# Reshaping a nanobody against UPF0122 protein E7322_07485

The target was UPF0122 protein E7322_07485, from Clostridia.

Target sequence: MEKRVELTRLLDFYGGLLTEHRREIMRMHLEEDLSLQEIADNMDITRQGVHDALGKAQKQLEEYEQKLGLLKRYQFLQKALTECEIALQEKTDTARKKALDLIKEIKLSER

Starting nanobody, numbered sequentially along the chain: QVQLQESGGGLVQPGGSLRLSCAASGTTFSIYIMGWYRQAPGKERELVASINDDGRTEYAESVEGRFTISRDNVKNTLYLQMNSLKPEDTAMYYCRDSIEQSWGQGTQVTVSS

Here is the predicted structure of the unmutated complex.
């Protein structure tokens, strides 16, 4: 389910840049787990139309991420902050230096 | 860009079986949902089977129980196993990723005695 989870996250970041039509179709399929037929019935379109809209939405979301990198940056920040928390719970100079290095890396990535 | 090439069609008698293949070129292939379409003469193209990246499938009612869609994400290949073929299955069959929105040449399936 990695792609489905990834697309759900991309929809959180970039859904406002999609048409309402594509955003709603993508949300129904990814988050509500509706079938192509169920979405087609809800939207009064064909199953082919739903399949096409899902593809266009995926393409747009991935293009936005390629250009803007918000998901990649979020994942980096979450990982780095988690490692920093773990390091700060240790009471050694080595752990403190590791935490400071992580903070410097975060600040550099935010430029 | 991913390019898709269909193969495996042919002439078969009613009740027979065929396995269609769709090979992708361009190698890095991470499409959320893929599908097989068909178009009979004088009719619109219809989506007969779809498959998600996690293997979940959906079929048109007219082929349910007779057709099986599968994908090999390592080989970037989409398959359609067609069993118990009927004359009304006669059509040009196309694979389609949901991203490119373009159609290839397709592969002809003809079911007649």
């Amino acid at each position: 389910m990695e792609k489905r989870v990834e697309l759900t996250r991309l929809l959180d970041f970039y859904g406002g840049l999609l048409t309402e039509h594509r955003r709603e179709i993508m949300r129904m399929h990814l988050e509500e787990d509706l079938s192509l037929q169920e979405i087609a019935d809800n939207m009064d379109i064909t199953r082919q139309g739903v399949h096409d809209a899902l593809g266009k939405a995926q393409k747009q979301l991935e293009e936005y991420e390629q250009k803007l990198g918000l998901l990649k940056r979020y994942q980096f920040l979450q990982k780095a902050l988690t490692e920093c928390e773990i390091a700060l719970q240790e009471k050694t100079d080595t752990a403190r230096k590791k935490a400071l290095d992580l903070i410097k890396e975060i600040k550099l990535s935010e430029r | 860009q991913v390019q898709l090439q269909e193969s495996g069609g042919g002439l078969v008698q009613p009740g027979g079986s065929l396995r269609l293949s769709c090979a992708a070129s361009g190698t890095t292939f991470s499409i959320y949902i893929m599908g097989w379409y068909r178009q009979a003469p004088g009719k619109e193209r219809e989506l007969v089977a779809s498959i998600n990246d996690d293997g979940r499938t959906e079929y048109a009612e007219s082929v349910e129980g007779r057709f099986t869609i599968s994908r090999d994400n390592v080989k970037n290949t989409l398959y359609l196993q067609m069993n118990s073929l009927k004359p009304e299955d006669t059509a040009m069959y196309y694979c389609r990723d949901s991203i490119e929105q373009s159609w290839g040449q397709g592969t002809q399936v003809t079911v007649s005695s």

Every structure here was computed, and every verdict on binding came from those predicted interfaces rather than from measurement.

## 1. Positions 98 and 99

Under Ser98→Asp/Ile99→Ser, the interface was predicted to become far weaker than that of the starting nanobody, our first reference. In the binder's CDR3, Ser98 had rested against the target's His51, and Ile99 against its Gly55, Gln58 and Lys59. The variant found no reliable pose, perhaps because it gave up a nonpolar surface and put a negative charge near the target's Asp52.

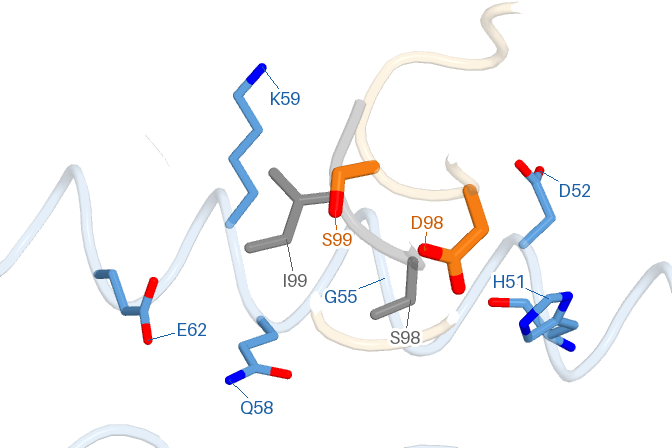
Ser98→Asp/Ile99→Ser by the target's His51, Asp52, Gln58 and Lys59, with old side chains gray, new ones orange and target residues blue. Dashes in these pictures mark polar contacts in a single prediction; the discussion ignores those that don't recur across predictions.

## 2. Positions 32, 33 and 59

With Tyr32→Arg/Ile33→Val/Tyr59→Asp, interaction was predicted to be strongly disfavoured. In CDR1, Tyr32 had lain among the target's Lys3, Arg4, Leu7, His29 and Leu30, and Ile33 against its Leu36, His51 and Leu54; Tyr59 only grazed the target. No convincing complex emerged. Arginine may have suited those positive neighbours poorly, though the swaps were not separated.

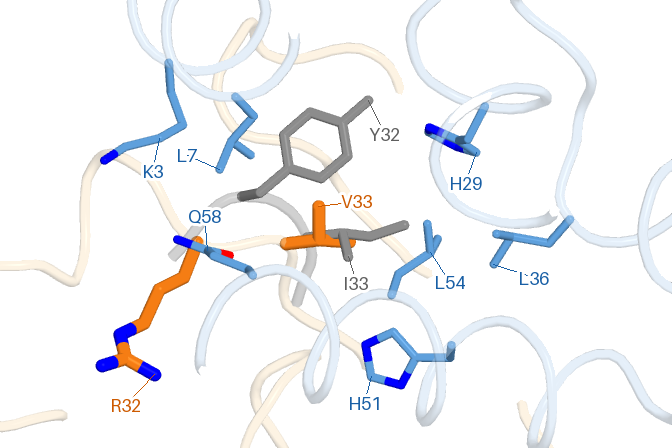
Tyr32→Arg/Ile33→Val laid onto the earlier pose, near the target's Lys3, His29, His51 and Leu54.

## 3. Positions 96, 98 and 99

For Arg96→Lys/Ser98→Ile/Ile99→Leu, predicted affinity dropped sharply. The binder's Arg96 had formed a salt bridge with the target's Asp52. Lysine kept the charge and leucine kept the nonpolar character at 99, yet the placement became uncertain. Shape may have mattered as much as chemical class along this loop.

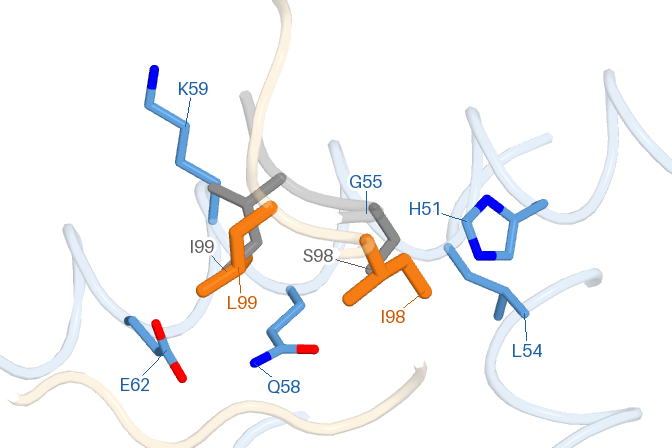
Ser98→Ile/Ile99→Leu beside the target's His51, Gly55, Gln58 and Lys59.

## 4. Positions 33 and 35

Under Ile33→Val/Gly35→Lys, the modelled interface became much weaker. The binder's Gly35 had sat just within reach of the target's His51, which Ile33 also contacted. The model could not settle on a pose; plausibly, a long, charged lysine lacked room there while valine covered less of the target.

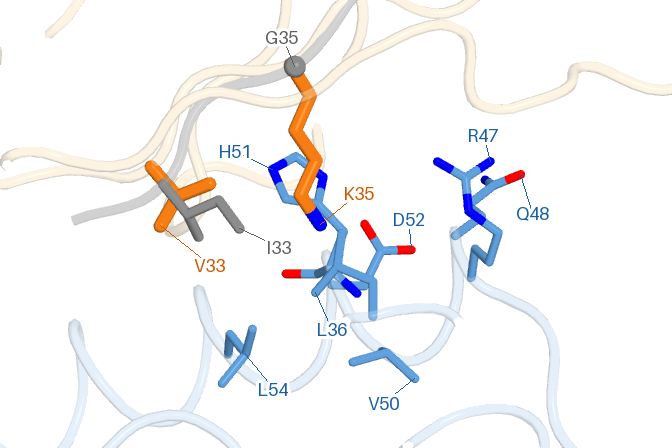
Ile33→Val/Gly35→Lys laid onto the earlier pose, by the target's Leu36, His51 and Leu54.

## 5. Positions 52 and 59

With Asn52→Asp/Tyr59→Phe, interaction was predicted to be favoured. In CDR2, the binder's position 52 went from brushing the target's His29 to resting against it. Neighbouring Asp53 gained hydrogen bonds to the backbone of the target's Met1 and Glu2, while framework Leu47 lost touch with the target's His51.

Phe59 stayed as peripheral as the tyrosine had been, so the contacts pointed toward the aspartate without isolating it. This design became the reference.

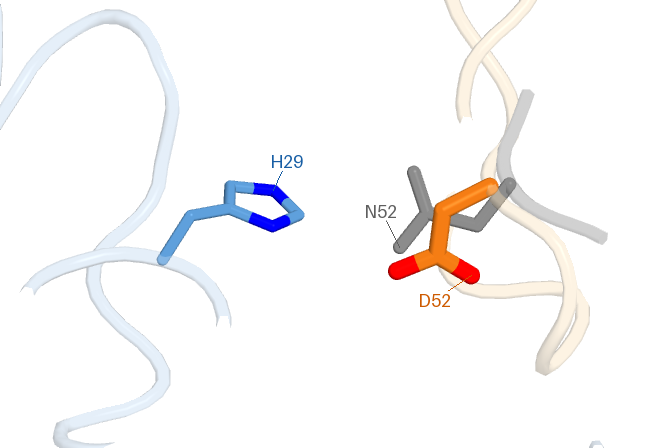
Asn52→Asp next to the target's His29.

## 6. Positions 31, 33 and 52

For Ile31→Val/Ile33→Thr/Asp52→Gly, predicted affinity fell steeply, and no dependable pose remained. The binder's Ile31 had been marginal. But threonine brought a hydroxyl to the site facing the target's Leu36 and Leu54, and glycine removed the side chain against its His29. Either could have loosened the fit.

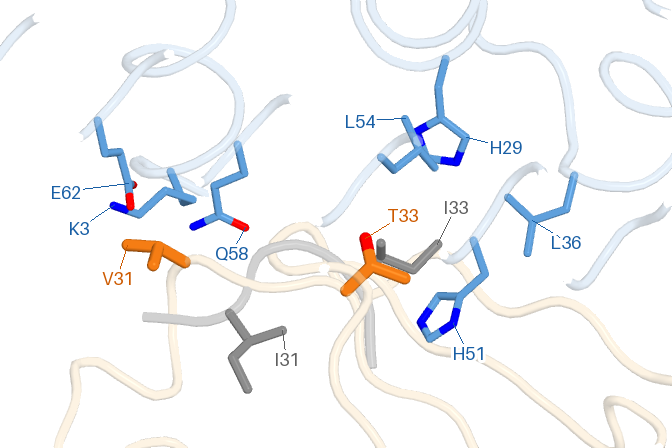
Ile31→Val/Ile33→Thr laid onto the earlier pose, near the target's Leu36, His51, Leu54 and Gln58.

## 7. Positions 33 and 58

Under Ile33→Asp/Glu58→Gln, the interface was predicted to weaken greatly. The binder's Glu58 had hydrogen-bonded to the backbone of the target's Leu36 and Gln37 and formed a salt bridge with its Arg47. Charge was thus removed where it had a partner and added beside leucines, a plausible reason why the variant could not be placed reliably.

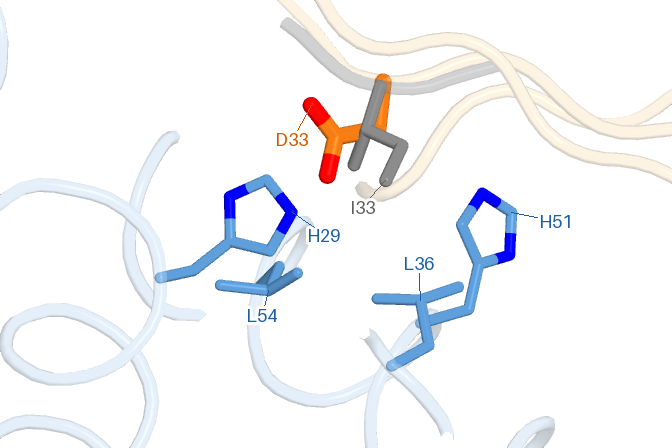
Ile33→Asp laid onto the earlier pose, among the target's His29, Leu36, His51 and Leu54.

## 8. Positions 98 and 99

With Ser98→Asn/Ile99→Val, the predicted interaction was favoured. Serine had simply leaned on the target's His51; asparagine hydrogen-bonded to both its side chain and its backbone, and also reached Gly55. Valine preserved isoleucine's contacts with the target's Gln58 and Lys59.

Elsewhere in the binder, Leu47 regained the target's His51 and Gln101 bonded to the target's Asp52, although Arg56 lost a bond to the backbone of the target's His29. Compared with the earlier pairs tried here, a small, neutral amide beside a compact nonpolar residue seemed to suit this helix. This became the reference.

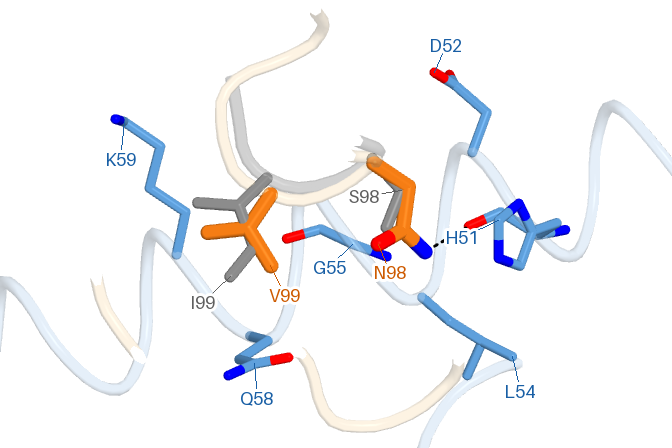
Ser98→Asn/Ile99→Val along the target's His51, Gly55, Gln58 and Lys59.

## 9. Positions 53, 54 and 99

For Asp53→Gly/Asp54→Arg/Val99→Ile, computed affinity went far down, with no trustworthy pose. Both binder aspartates had held the target's N-terminal backbone, and Asp54 had formed a salt bridge with its Arg4. Reversing that charge probably turned attraction into repulsion. Isoleucine at 99 was a less likely cause, since earlier references had carried it.

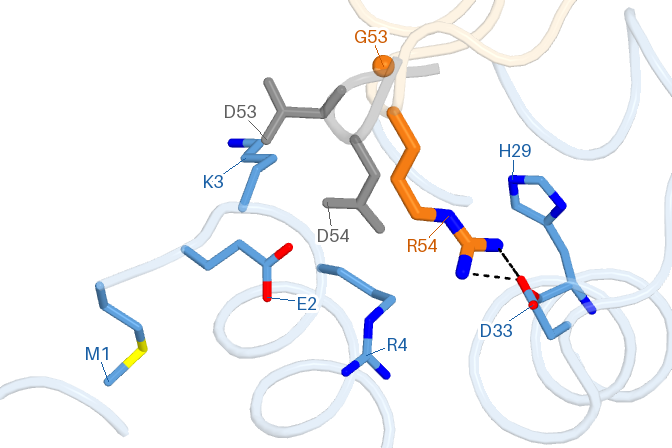
Asp53→Gly/Asp54→Arg near the target's Met1, Lys3 and Arg4.

## 10. Positions 31, 53 and 59

Under Ile31→Asn/Asp53→Tyr/Phe59→Met, the interface was predicted to become stronger. Tyr53 gave up aspartate's bonds to the target's N-terminal backbone, but spread across its Lys3, Arg4, Leu7 and Leu30 and hydrogen-bonded to its His29. Notice that this was the patch the binder's Tyr32 had originally occupied, and Tyr32 now withdrew. An aromatic ring with a hydroxyl plausibly suited that mix of nonpolar and polar surfaces.

Asn31 met the target's Lys3 and made a backbone hydrogen bond with its Gln58, replacing one from the binder's Ser30. The binder's Asp52 gained a salt bridge with the target's Arg4, while Met59 stayed peripheral. All three swaps passed together into the new reference.

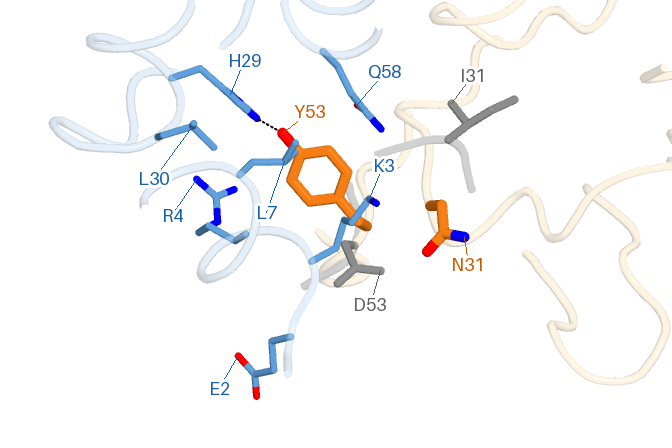
Ile31→Asn/Asp53→Tyr by the target's Lys3, Arg4, Leu7, His29, Leu30 and Gln58.

## 11. Positions 32, 35 and 56

With Tyr32→Val/Gly35→Glu/Arg56→Ser, modelled interaction was heavily disfavoured, and the pose was uncertain. The binder's Tyr32 had by now made little contact. Serine, however, could not keep Arg56's salt bridge with the target's Asp33, and glutamate may have crowded the space by the target's His51.

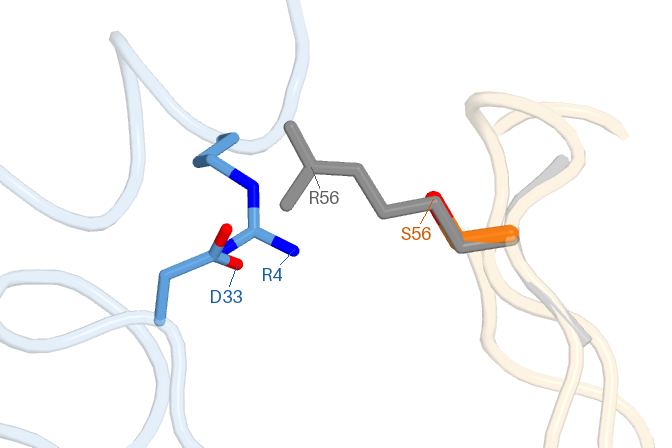
Arg56→Ser laid onto the earlier pose, near the target's Arg4 and Asp33.

## 12. Positions 33, 34 and 58

For Ile33→Leu/Met34→Gln/Glu58→Asp, predicted affinity was markedly lower. Leu33 still touched the target's His51 and Leu54, but lost isoleucine's contact with its His29 and the backbone hydrogen bond with His51. Position 34 remained marginal. Asp58 kept the salt bridge with the target's Arg47 but no longer bonded to the backbone of its Leu36 and Gln37. Apparently, that site called for reach as well as charge.

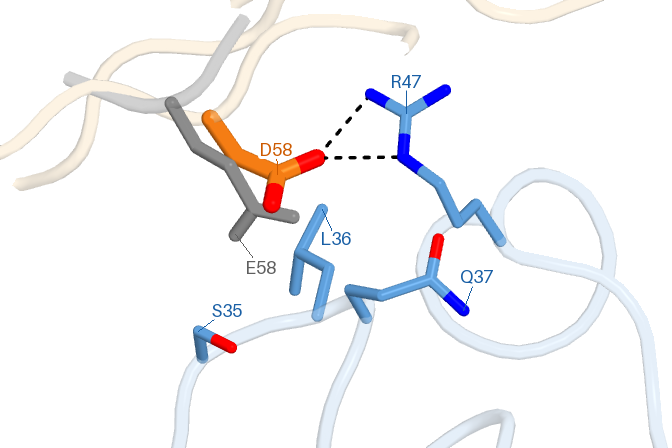
Glu58→Asp beside the target's Ser35, Leu36, Gln37 and Arg47.

## 13. Positions 31 and 33

Under Asn31→Gln/Ile33→Trp, the computed interface became far weaker. Gln31 reproduced asparagine's contacts. Trp33 kept isoleucine's neighbours and added a hydrogen bond to the target's Gln58, but lost the backbone bond with its His51; the binder's Asp54 also slipped off the target's Arg4. The large ring may have displaced the loop, though the contacts hardly explained so big a drop.

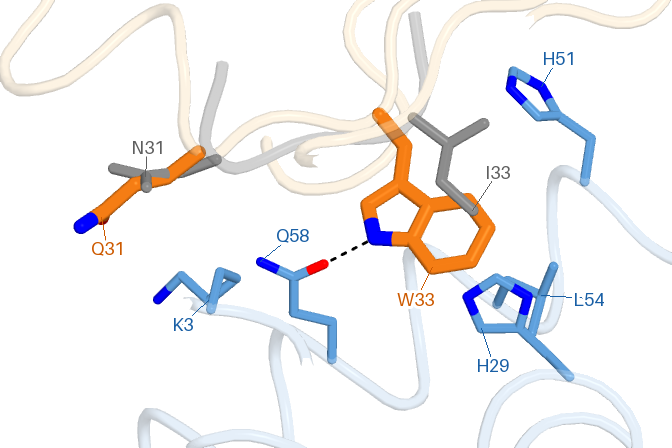
Asn31→Gln/Ile33→Trp near the target's Lys3, His29, His51, Leu54 and Gln58.

## 14. Positions 53 and 56

With Tyr53→Arg/Arg56→Asp, interaction was predicted to be strongly disfavoured. Of tyrosine's broad footprint, Arg53 kept only the target's Lys3. At 56, the salt bridge with the target's Asp33 gave way to two negative charges close together. Both swaps probably set the wrong charge against their neighbours.

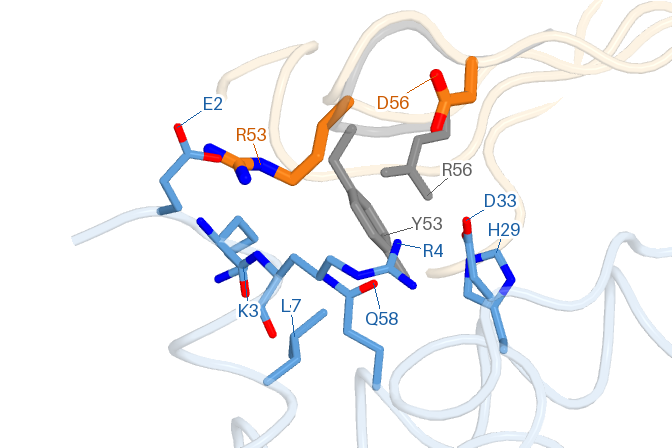
Tyr53→Arg/Arg56→Asp by the target's Lys3, Arg4, Leu7, His29 and Asp33.

## 15. Positions 52 and 99

For Asp52→Glu/Val99→Asp, predicted affinity fell a long way. Glu52 kept the salt bridge with the target's Arg4 and added a hydrogen bond to its His29. Asp99 formed a salt bridge with the target's Lys59, but gave up valine's snug fit against its Gly55, Gln58 and Lys59.

The binder's Tyr32 moved back toward its old patch, while Tyr53 lost the target's Arg4 and Leu7, and Asn31 lost its backbone bond. The new polar contacts seemingly did not repay the lost packing.

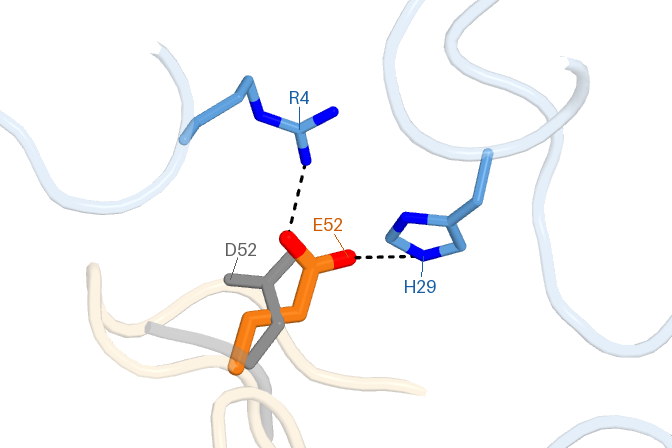
Asp52→Glu beside the target's Arg4 and His29.

## 16. Positions 35 and 50

Under Gly35→Ile/Ser50→Ile, the interface was predicted to weaken severely. Both binder positions went from slight contact to close packing, Ile35 with the target's His51 and Ile50 with its Leu36 and Arg47. But framework Tyr37 lost its hold on that histidine, and Leu47 lost its backbone hydrogen bond with that arginine. The added bulk may have propped the surfaces apart.

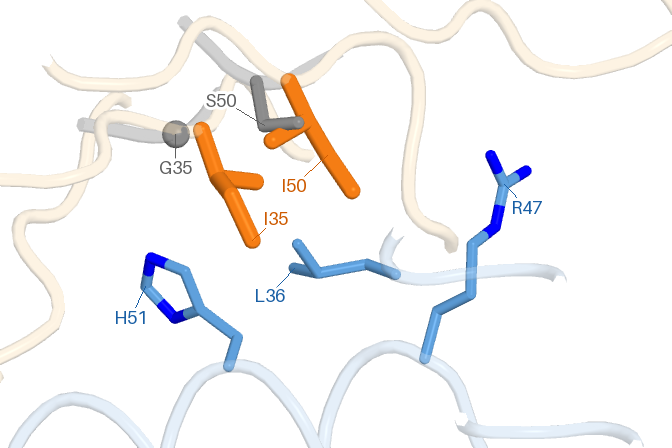
Gly35→Ile/Ser50→Ile by the target's Leu36, Arg47 and His51.

## 17. Positions 33, 98 and 101

With Ile33→Ala/Asn98→His/Gln101→Leu, computed interaction was deeply disfavoured, and no credible pose appeared. The binder's Ile33 and Asn98 had both engaged the target's His51, and Gln101 had bonded to the backbone of the target's Asp52. Alanine offered less surface, histidine a different geometry, and leucine no side-chain hydrogen bond; any of these might have contributed.

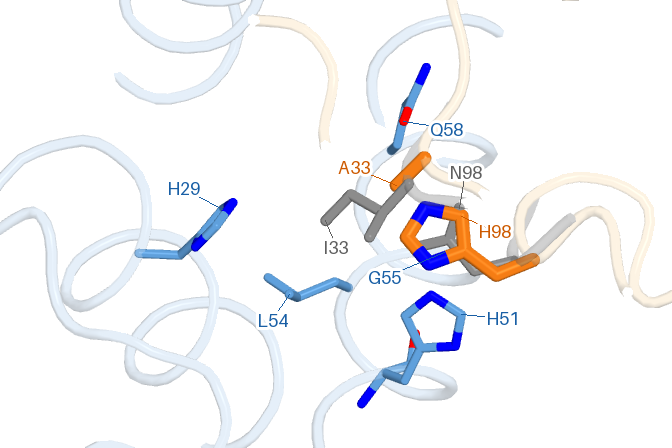
Ile33→Ala/Asn98→His near the target's His29, His51, Leu54 and Gly55.

## 18. Positions 58, 98 and 99

For Glu58→Gln/Asn98→Trp/Val99→His, predicted affinity was far lower. The binder's new Gln58 lost the salt bridge with the target's Arg47 and the bond to its Gln37 backbone. Trp98 touched only the target's Gly55, and His99 made no lasting contact. The backbone bond with the target's His51 shifted from the binder's Ile33 to Met34, suggesting that the bulkier CDR3 had disturbed the wider fit.

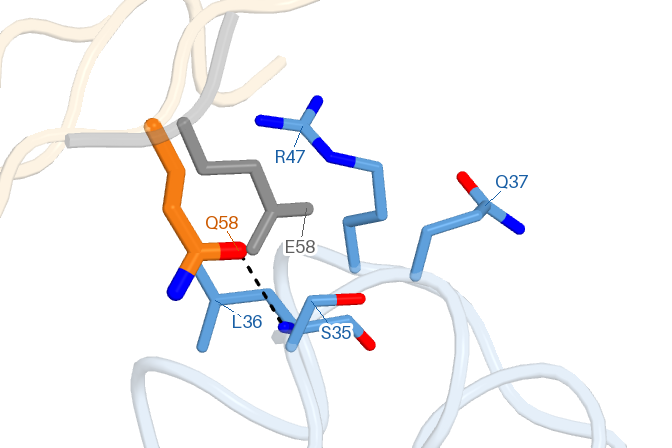
Glu58→Gln beside the target's Ser35, Leu36, Gln37 and Arg47.

## What this target wanted

The best overall was design 10, carrying Ile31→Asn/Asn52→Asp/Asp53→Tyr/Tyr59→Met/Ser98→Asn/Ile99→Val relative to the start. It was predicted to bind far better than the starting nanobody, with a confidently modelled interface.

Final sequence: QVQLQESGGGLVQPGGSLRLSCAASGTTFSNYIMGWYRQAPGKERELVASIDYDGRTEMAESVEGRFTISRDNVKNTLYLQMNSLKPEDTAMYYCRDNVEQSWGQGTQVTVSS

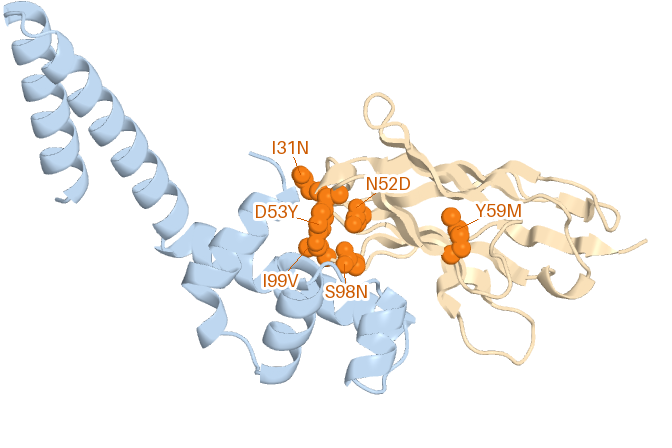
The whole final complex, with the target pale blue, the binder pale orange and the side chains that differ from the start as orange spheres.

Swaps always came in groups, so the lessons for single positions remained inferences. The predictions favoured surrounding the target's His51 with the binder's Ile33, a small amide at 98, and framework Tyr37 and Leu47. They favoured tyrosine at 53 for the target's patch around Leu7, His29 and Leu30, with asparagine at 31 nearby, and a compact nonpolar side chain at 99 against the target's Gly55, Gln58 and Lys59.

Around that core, they favoured matched charges: binder aspartates at 52 and 54 for the target's Arg4, Arg56 for its Asp33, the full length of Glu58 for its Arg47 and nearby backbone, Arg96 for its Asp52, and Glu100 for its Lys59. Peripheral position 59 of the binder tolerated tyrosine, phenylalanine and methionine.

The predictions went against designs that replaced the binder's Ile33, enlarged Gly35 or Ser50, put bulky residues at 98, made 99 polar, or reversed a paired charge. Extra contacts were not enough when they came at the cost of existing packing and backbone hydrogen bonds.